Substitutions in a minibinder against TsaE

The binder covered an exposed strand of the tRNA threonylcarbamoyladenosine biosynthesis protein TsaE, from Bacteria candidate phyla, together with neighbouring loops and a helix. This surface mixed hydrophobic side chains with charged ones and offered backbone groups for strand pairing. All structures and changes in binding described here were computed, and none was checked by experiment.

Target sequence: MTSVKNEIDMKALGERIGQTLRGGEVIELVGDVGAGKTTLVKGIGVGLGVGDDIQSPSFTISRIYDGRDGLQLHHYDFYRLSDAGVMSFELAESVGSGNGVTVVEWADTVRGILPADCVRISIQYTPQGDGRIVTVDAQGTDSHIAEVVV

Starting sequence of the 72-residue binder: GFSLEFIFLGGGMFFFIIYRNGRHVSRYLVLNGEEVEEAFEEVREEYRDDPDIVREFKRELEAFAREVERRR

The binder's third strand paired with the target backbone between Phe59 and Ile64, while its first helix lay over target Phe59. Each design was built on, and compared with, the best sequence up to that point, called the parent sequence.

The first design was Y19R+R27I+L31Y. Binder Tyr19 had no lasting contact, Arg27 touched target Met87 and formed a salt bridge with Glu90, and binder Leu31 rested against target Arg80. Relative to the starting sequence, the substitutions made the predicted interaction stronger. Arg19 took over the salt bridge, Ile27 fitted against target Ile61, Ser62, Met87 and Glu90, and Tyr31 added a hydrogen bond to the backbone of target Arg80. Dividing charge pairing and hydrophobic packing between separate residues may have helped, although no substitution was tested alone. All three were carried forward.

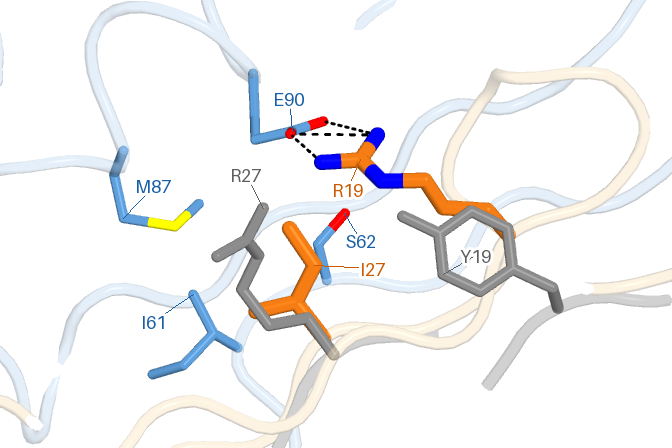
R27I and Y19R near target Ile61, Met87 and Glu90, with old side chains gray, new ones orange and target residues blue. The close-ups each come from a single predicted structure, whose polar contacts are dashed; only those that persist from model to model count as bonds in the text.

R23H replaced an arginine that touched target Ile64 and His74 and hydrogen-bonded to Gln72 and Ser97. In silico, affinity was on par with the parent sequence, which was retained. His23 formed a hydrogen bond with target Glu93, perhaps offsetting the lost contacts.

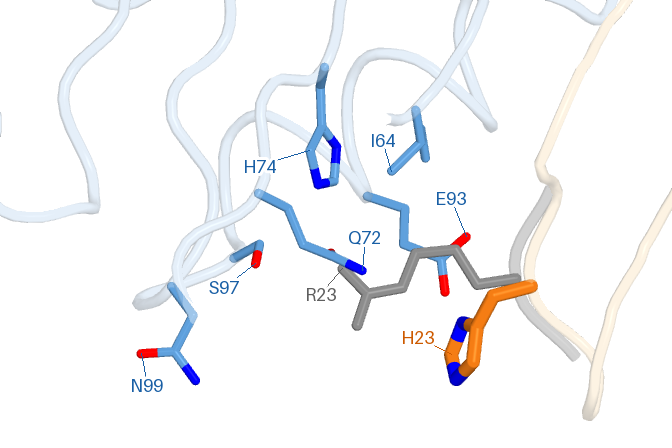
R23H among target Ile64, Gln72, His74, Glu93 and Ser97.

In L29D+E35F, the original leucine lay against target Ile61, Arg80 and Leu81, and the glutamate touched target Phe59 and paired with Arg80. Swapping in these residues was predicted to leave a far weaker binder. No reliable pose emerged. A charge beside hydrophobic residues, or a hydrophobic ring beside Arg80, may have been unfavourable.

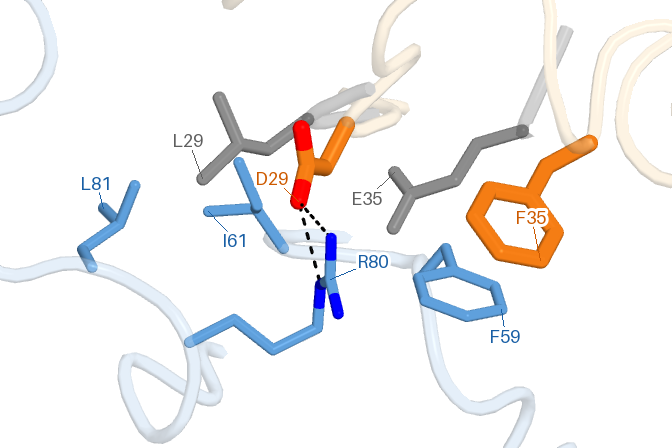
L29D+E35F near target Phe59, Ile61, Arg80 and Leu81.

H24K+V30D changed a histidine that hydrogen-bonded to target Ser62 and Glu90 and touched Ile64 and Tyr76, along with a valine lacking any persistent target contact. Introducing the pair gave much looser computed binding. The binder could not be placed with confidence. Aspartate is a poor strand former and might have disturbed the pairing strand.

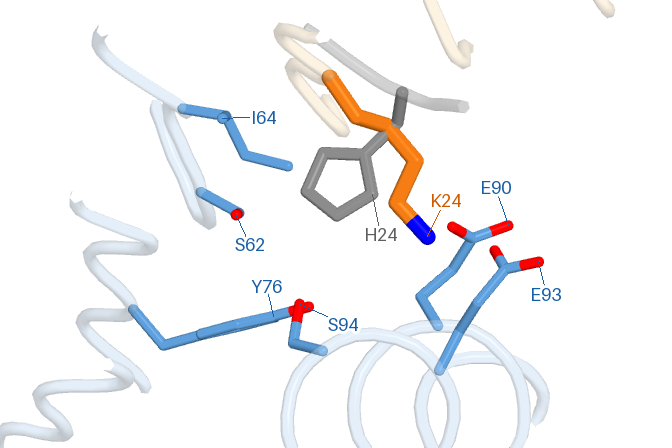
H24K overlaid on the parent pose, near target Ser62, Ile64 and Glu90.

I27Y+E38I+E46L altered the isoleucine beside target Ile61 and Met87, a glutamate on target Phe59, and another salt-bridged to target Arg63. Modelled with the target, the variant was seemingly a far weaker binder. Its position was uncertain, so crowding by tyrosine and loss of the salt bridge remained only possible causes.

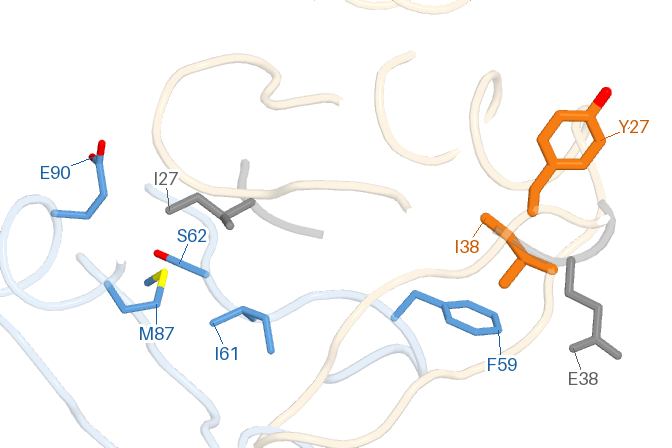
I27Y and E38I overlaid on the parent pose, near target Phe59, Ile61 and Met87.

R19A+I27R+E35D changed the binder's salt-bridge partners for target Glu90 and Arg80, as well as the isoleucine against target Met87. Relative to the parent sequence, this made the predicted interaction far weaker. No dependable complex was obtained. Removing one charged side chain and shortening another could have compromised both salt bridges.

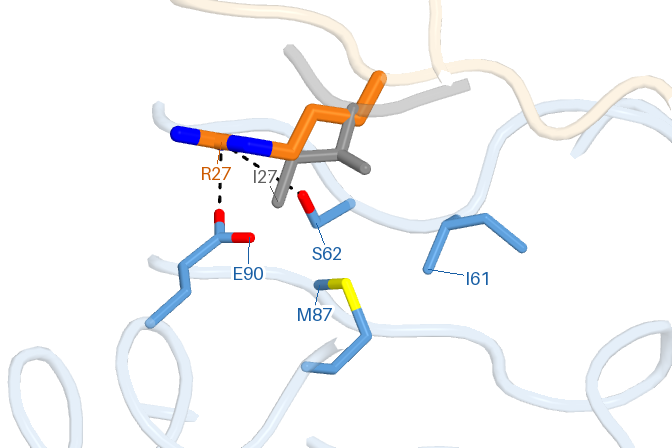
I27R beside target Ile61, Ser62, Met87 and Glu90.

L29S+E35N again replaced the leucine against target Ile61, Arg80 and Leu81 and the glutamate paired with Arg80. Computed affinity was about level with the parent sequence, which stayed in place. Ser29 preserved the backbone bond to target Phe59, touched Ile61 and hydrogen-bonded to Arg80, while binder Asn35 only grazed Phe59. Binder Glu34 now paired with target Arg80, and binder Met13 reached target Leu81, suggesting that neighbours could compensate for small, neutral, polar replacements.

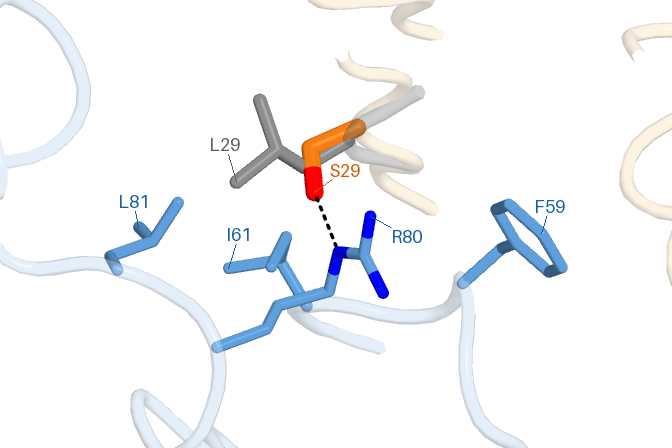
L29S near target Phe59, Ile61, Arg80 and Leu81.

I27Q+L29V+E35L replaced two aliphatic residues touching target Ile61 and the glutamate paired with target Arg80. The exchange was expected to leave a much weaker binder. With no trustworthy pose, the cause was unresolved, although this design shared with L29D+E35F a hydrophobic residue at binder position 35.

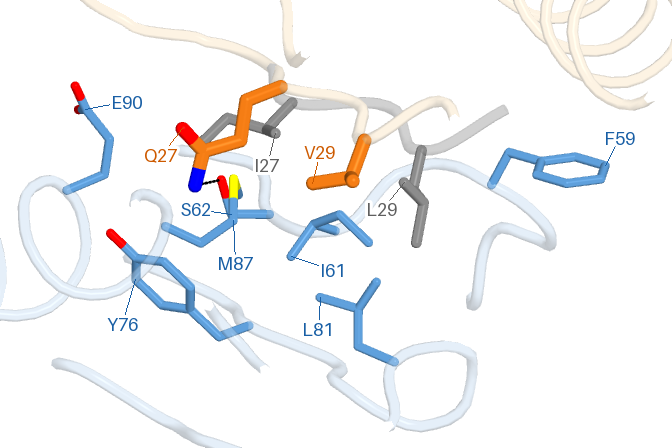
I27Q and L29V near target Phe59, Ile61, Leu81 and Met87.

R19Y+H24Q+I27R changed three residues that met target Glu90, through a salt bridge, a hydrogen bond and packing, respectively. With these introduced, predicted binding held steady, and the parent sequence was kept. Tyr19 made no stable contact and Gln24 only brushed the target, but Arg27 paired with Glu90. That bridge, with new contacts from binder Leu9 to target Val86 and binder Ser26 to target Arg63, may have balanced the losses.

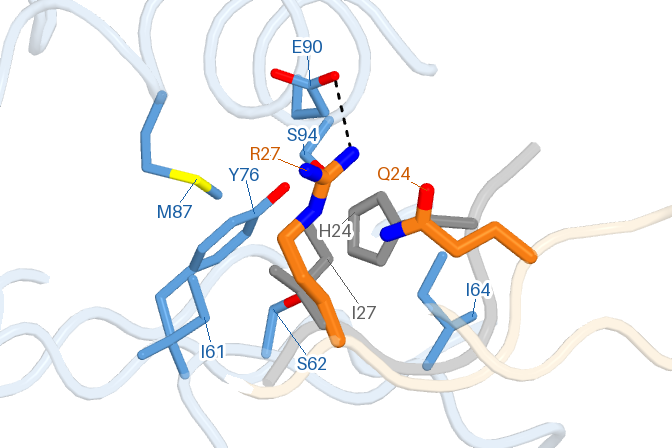
I27R and H24Q near target Ser62, Ile64, Met87 and Glu90.

H24K alone replaced the histidine bonded to target Ser62 and Glu90. In the modelled complex, the variant seemed no different as a binder, and it was not carried forward. Lys24 touched target Ile64 and paired with Glu90 and Glu93, while binder Arg19 lost its bridge and binder Phe15 lost contact with target Leu81 and Val86. The changes apparently cancelled, which implicated V30D in the earlier double substitution.

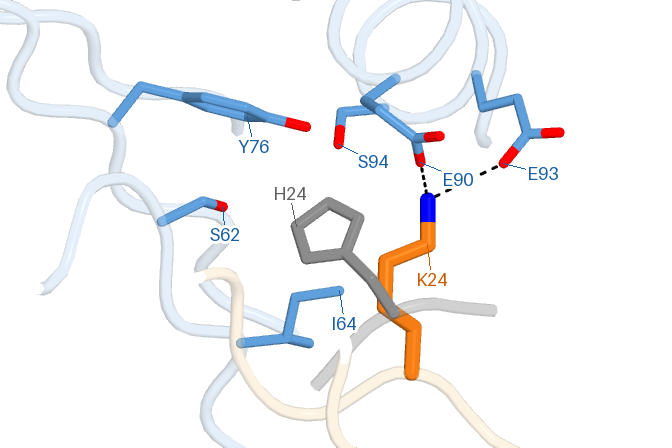
H24K near target Ser62, Ile64, Glu90 and Glu93.

L9E+I27R replaced a first-strand leucine without consistent target contact and the isoleucine against target Ile61, Ser62, Met87 and Glu90. Relative to the parent sequence, the pair strengthened the predicted interaction, and both were carried forward. Glu9 touched target Val86, and Arg27 replaced binder Arg19 as the partner of target Glu90. Binder Phe15 shifted from target Met87 to Ile61, and binder Ser26 reached target Arg63. The comparison could not separate the two substitutions.

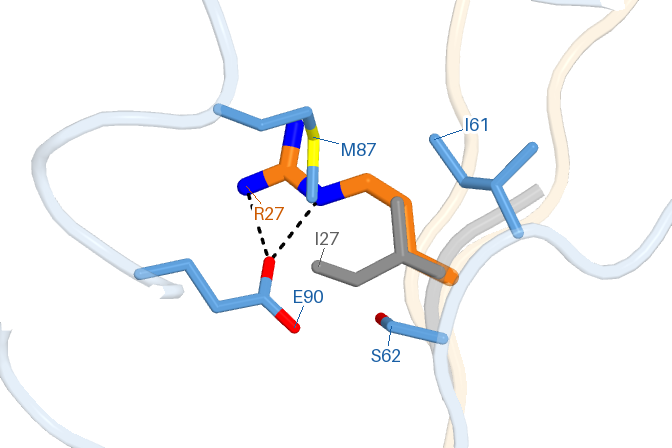
I27R among target Ile61, Ser62, Met87 and Glu90.

M13D+Y28F changed a second-strand methionine on target Val86 and a tyrosine against target Phe59 and Thr60. In silico, affinity declined sharply. Phe28 kept the tyrosine's contacts, whereas Asp13 scarcely reached target Ser82. Exchanging a hydrophobic contact for a short acidic side chain was therefore the likelier cause.

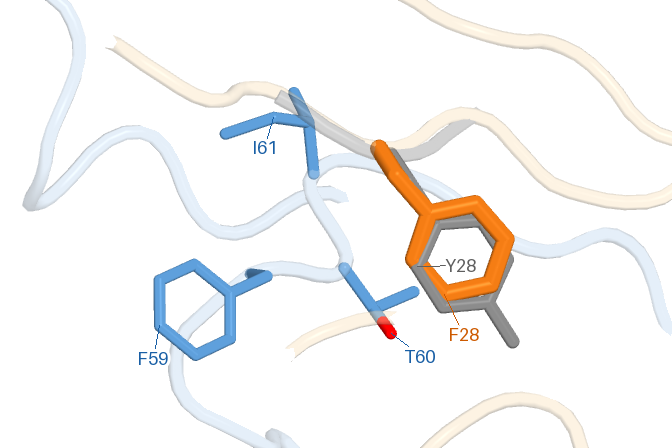
Y28F beside target Phe59, Thr60 and Ile61.

R27H+L29F replaced the arginine paired with target Glu90 and the leucine against target Ile61, Arg80 and Leu81. Swapping in the two rings was predicted to leave a far weaker binder. No convincing pose was found. Rigid rings may have fitted poorly where the two backbones had to approach closely.

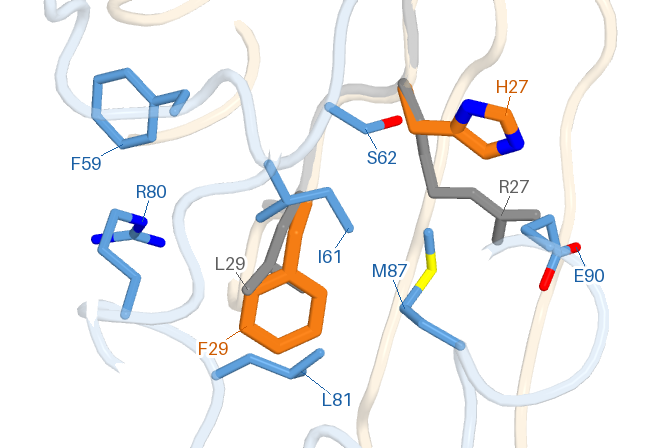
R27H+L29F near target Ile61, Arg80, Leu81 and Glu90.

M13E+F64W altered the methionine on target Val86 and a phenylalanine in the binder's second helix that had no regular target contact. Their introduction gave much looser modelled binding. Glu13 hydrogen-bonded to target Ser82 but lay near the like charge of Asp83, and binder His24 lost contact with target Ile64. Both acidic replacements of Met13 had now accompanied large losses, suggesting a poor match to this loop, though an effect of Trp64 could not be excluded.

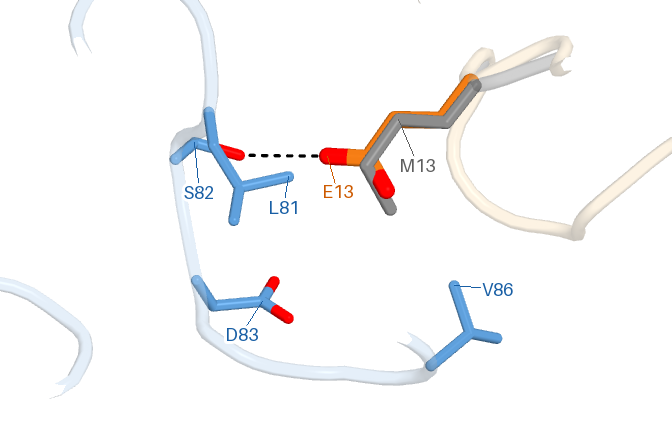
M13E near target Leu81, Ser82, Asp83 and Val86.

R27I alone removed the arginine that touched target Ile61 and Met87 and paired with Glu90. Modelled in complex, the variant was seemingly a stronger binder, and it became the parent sequence. Ile27 nestled against target Ile61, Ser62, Met87 and Glu90. Binder Arg19 regained target Glu90, binder Phe15 regained target Met87, and binder Ile7 replaced Glu9 against target Val86. Isoleucine probably suited this partly hydrophobic site when Arg19 could supply the salt bridge.

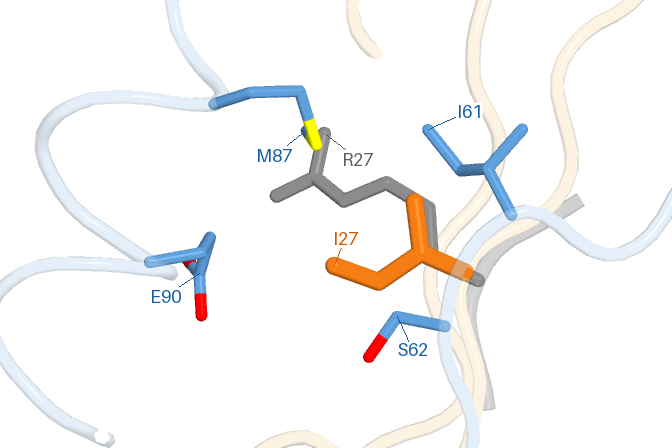
R27I beside target Ile61, Ser62, Met87 and Glu90.

H24K was then made in this parent sequence, where the histidine bonded to target Ser62 and Glu90 and touched Ile64. It made the predicted interaction far weaker. Lys24 again paired with target Glu90 and Glu93, at the expense of the bond to Ser62 and the bridge from binder Arg19. Similar changes had been tolerated when binder position 9 was leucine, so the contacts did not explain the difference.

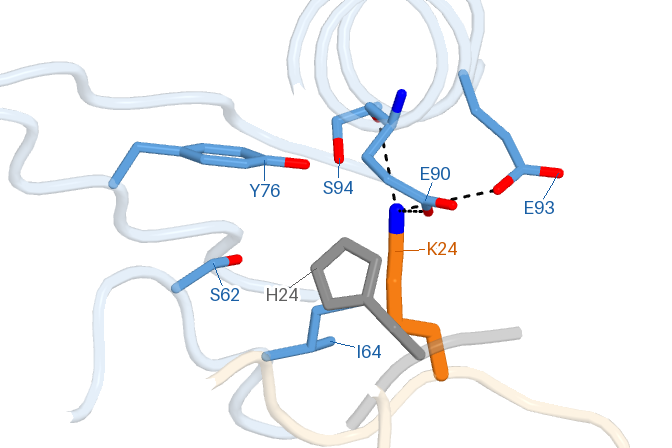
H24K among target Ser62, Ile64, Glu90 and Glu93.

F15I+H24A+E38Y changed a phenylalanine against target Ile61, Leu81, Val86 and Met87, the histidine bonded to target Ser62 and Glu90, and a glutamate on target Phe59. Computed affinity fell far below that of the parent sequence. The binding arrangement was uncertain, but the smaller residues at positions 15 and 24 plausibly sacrificed packing and hydrogen bonds.

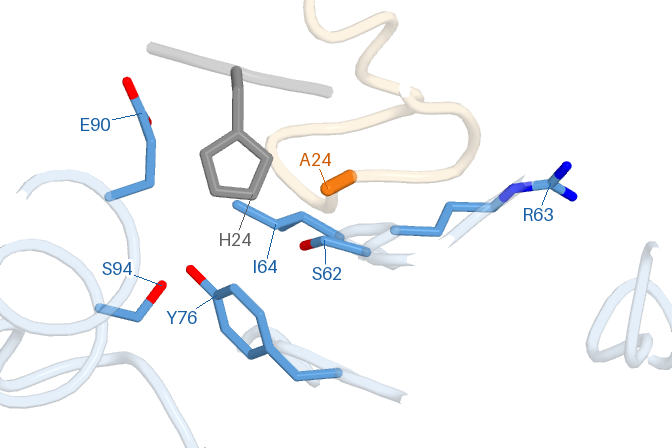
H24A overlaid on the parent pose, near target Ser62, Ile64 and Glu90.

V25W replaced a valine whose backbone paired with target Ile64. Swapping in tryptophan was predicted to leave a much weaker binder. Trp25 kept the backbone bond and added contacts with target Ile64, Tyr65 and Asp66, while binder Met13 lost touch with target Asp83. These contacts offered no clear explanation, though the strand may have benefited from a compact, beta-branched residue.

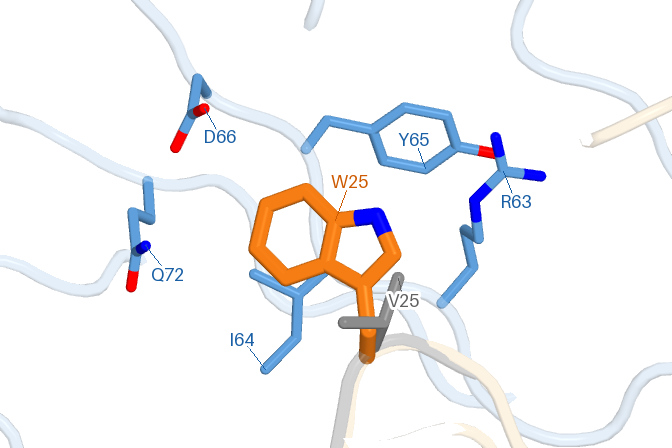
V25W near target Arg63, Ile64, Tyr65 and Asp66.

E9M+I27A replaced a glutamate near the like charge of target Asp83 and the isoleucine against target Ile61, Ser62, Met87 and Glu90. Introducing both gave far looser predicted binding. Met9 touched target Val86, and Ala27 retained the strand pairing but packed only against target Met87. Binder Ile7 and Phe15 lost contact with target Val86 and Leu81, respectively. Underfilling at position 27 was a plausible cause, though losing Glu9 may also have mattered.

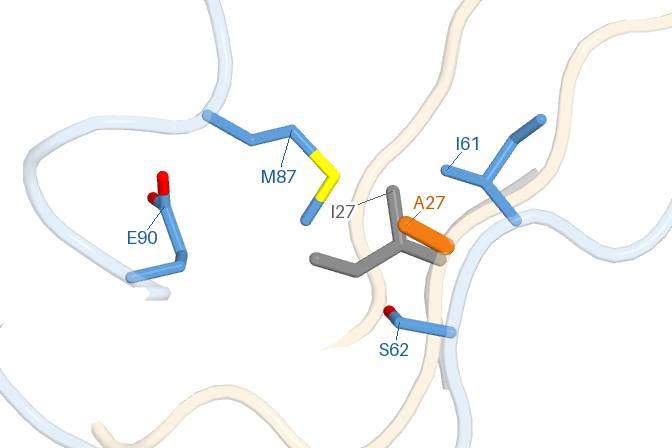
I27A beside target Ile61, Ser62, Met87 and Glu90.

The best design overall carried L9E+Y19R+R27I+L31Y and was predicted to bind far better than the start. Its sequence was: GFSLEFIFEGGGMFFFIIRRNGRHVSIYLVYNGEEVEEAFEEVREEYRDDPDIVREFKRELEAFAREVERRR

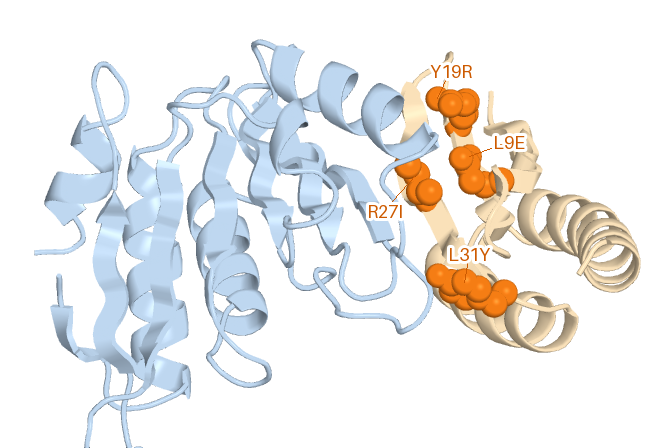
The final complex, with the target pale blue, the binder pale orange and side chains differing from the start as orange spheres.

The predictions favoured a binder whose positions 25, 27 and 29 paired with the target backbone from Phe59 to Ile64. Valine suited position 25, isoleucine outperformed arginine at 27, and leucine served at 29, where serine was tolerated alongside Asn35. Binder Phe15 covered the hydrophobic patch of target Ile61, Leu81, Val86 and Met87, while binder Tyr28 and the first helix, including Glu42, lay against target Phe59. Around this core, binder Arg19 and His24 engaged target Glu90, binder Tyr31 and Glu35 met target Arg80, and binder Glu46 paired with target Arg63. Binder Glu9, the only difference between the first design and the best, was also favoured, although its position near target Asp83 did not explain why.

The predictions argued against tryptophan at binder position 25 and, in the presence of Glu9, lysine at 24. More tentatively, because the evidence came from combined substitutions, they disfavoured acids at 13, rings, glutamine or alanine at 27, aspartate, valine or phenylalanine at 29, aspartate at 30, and hydrophobic residues at 35.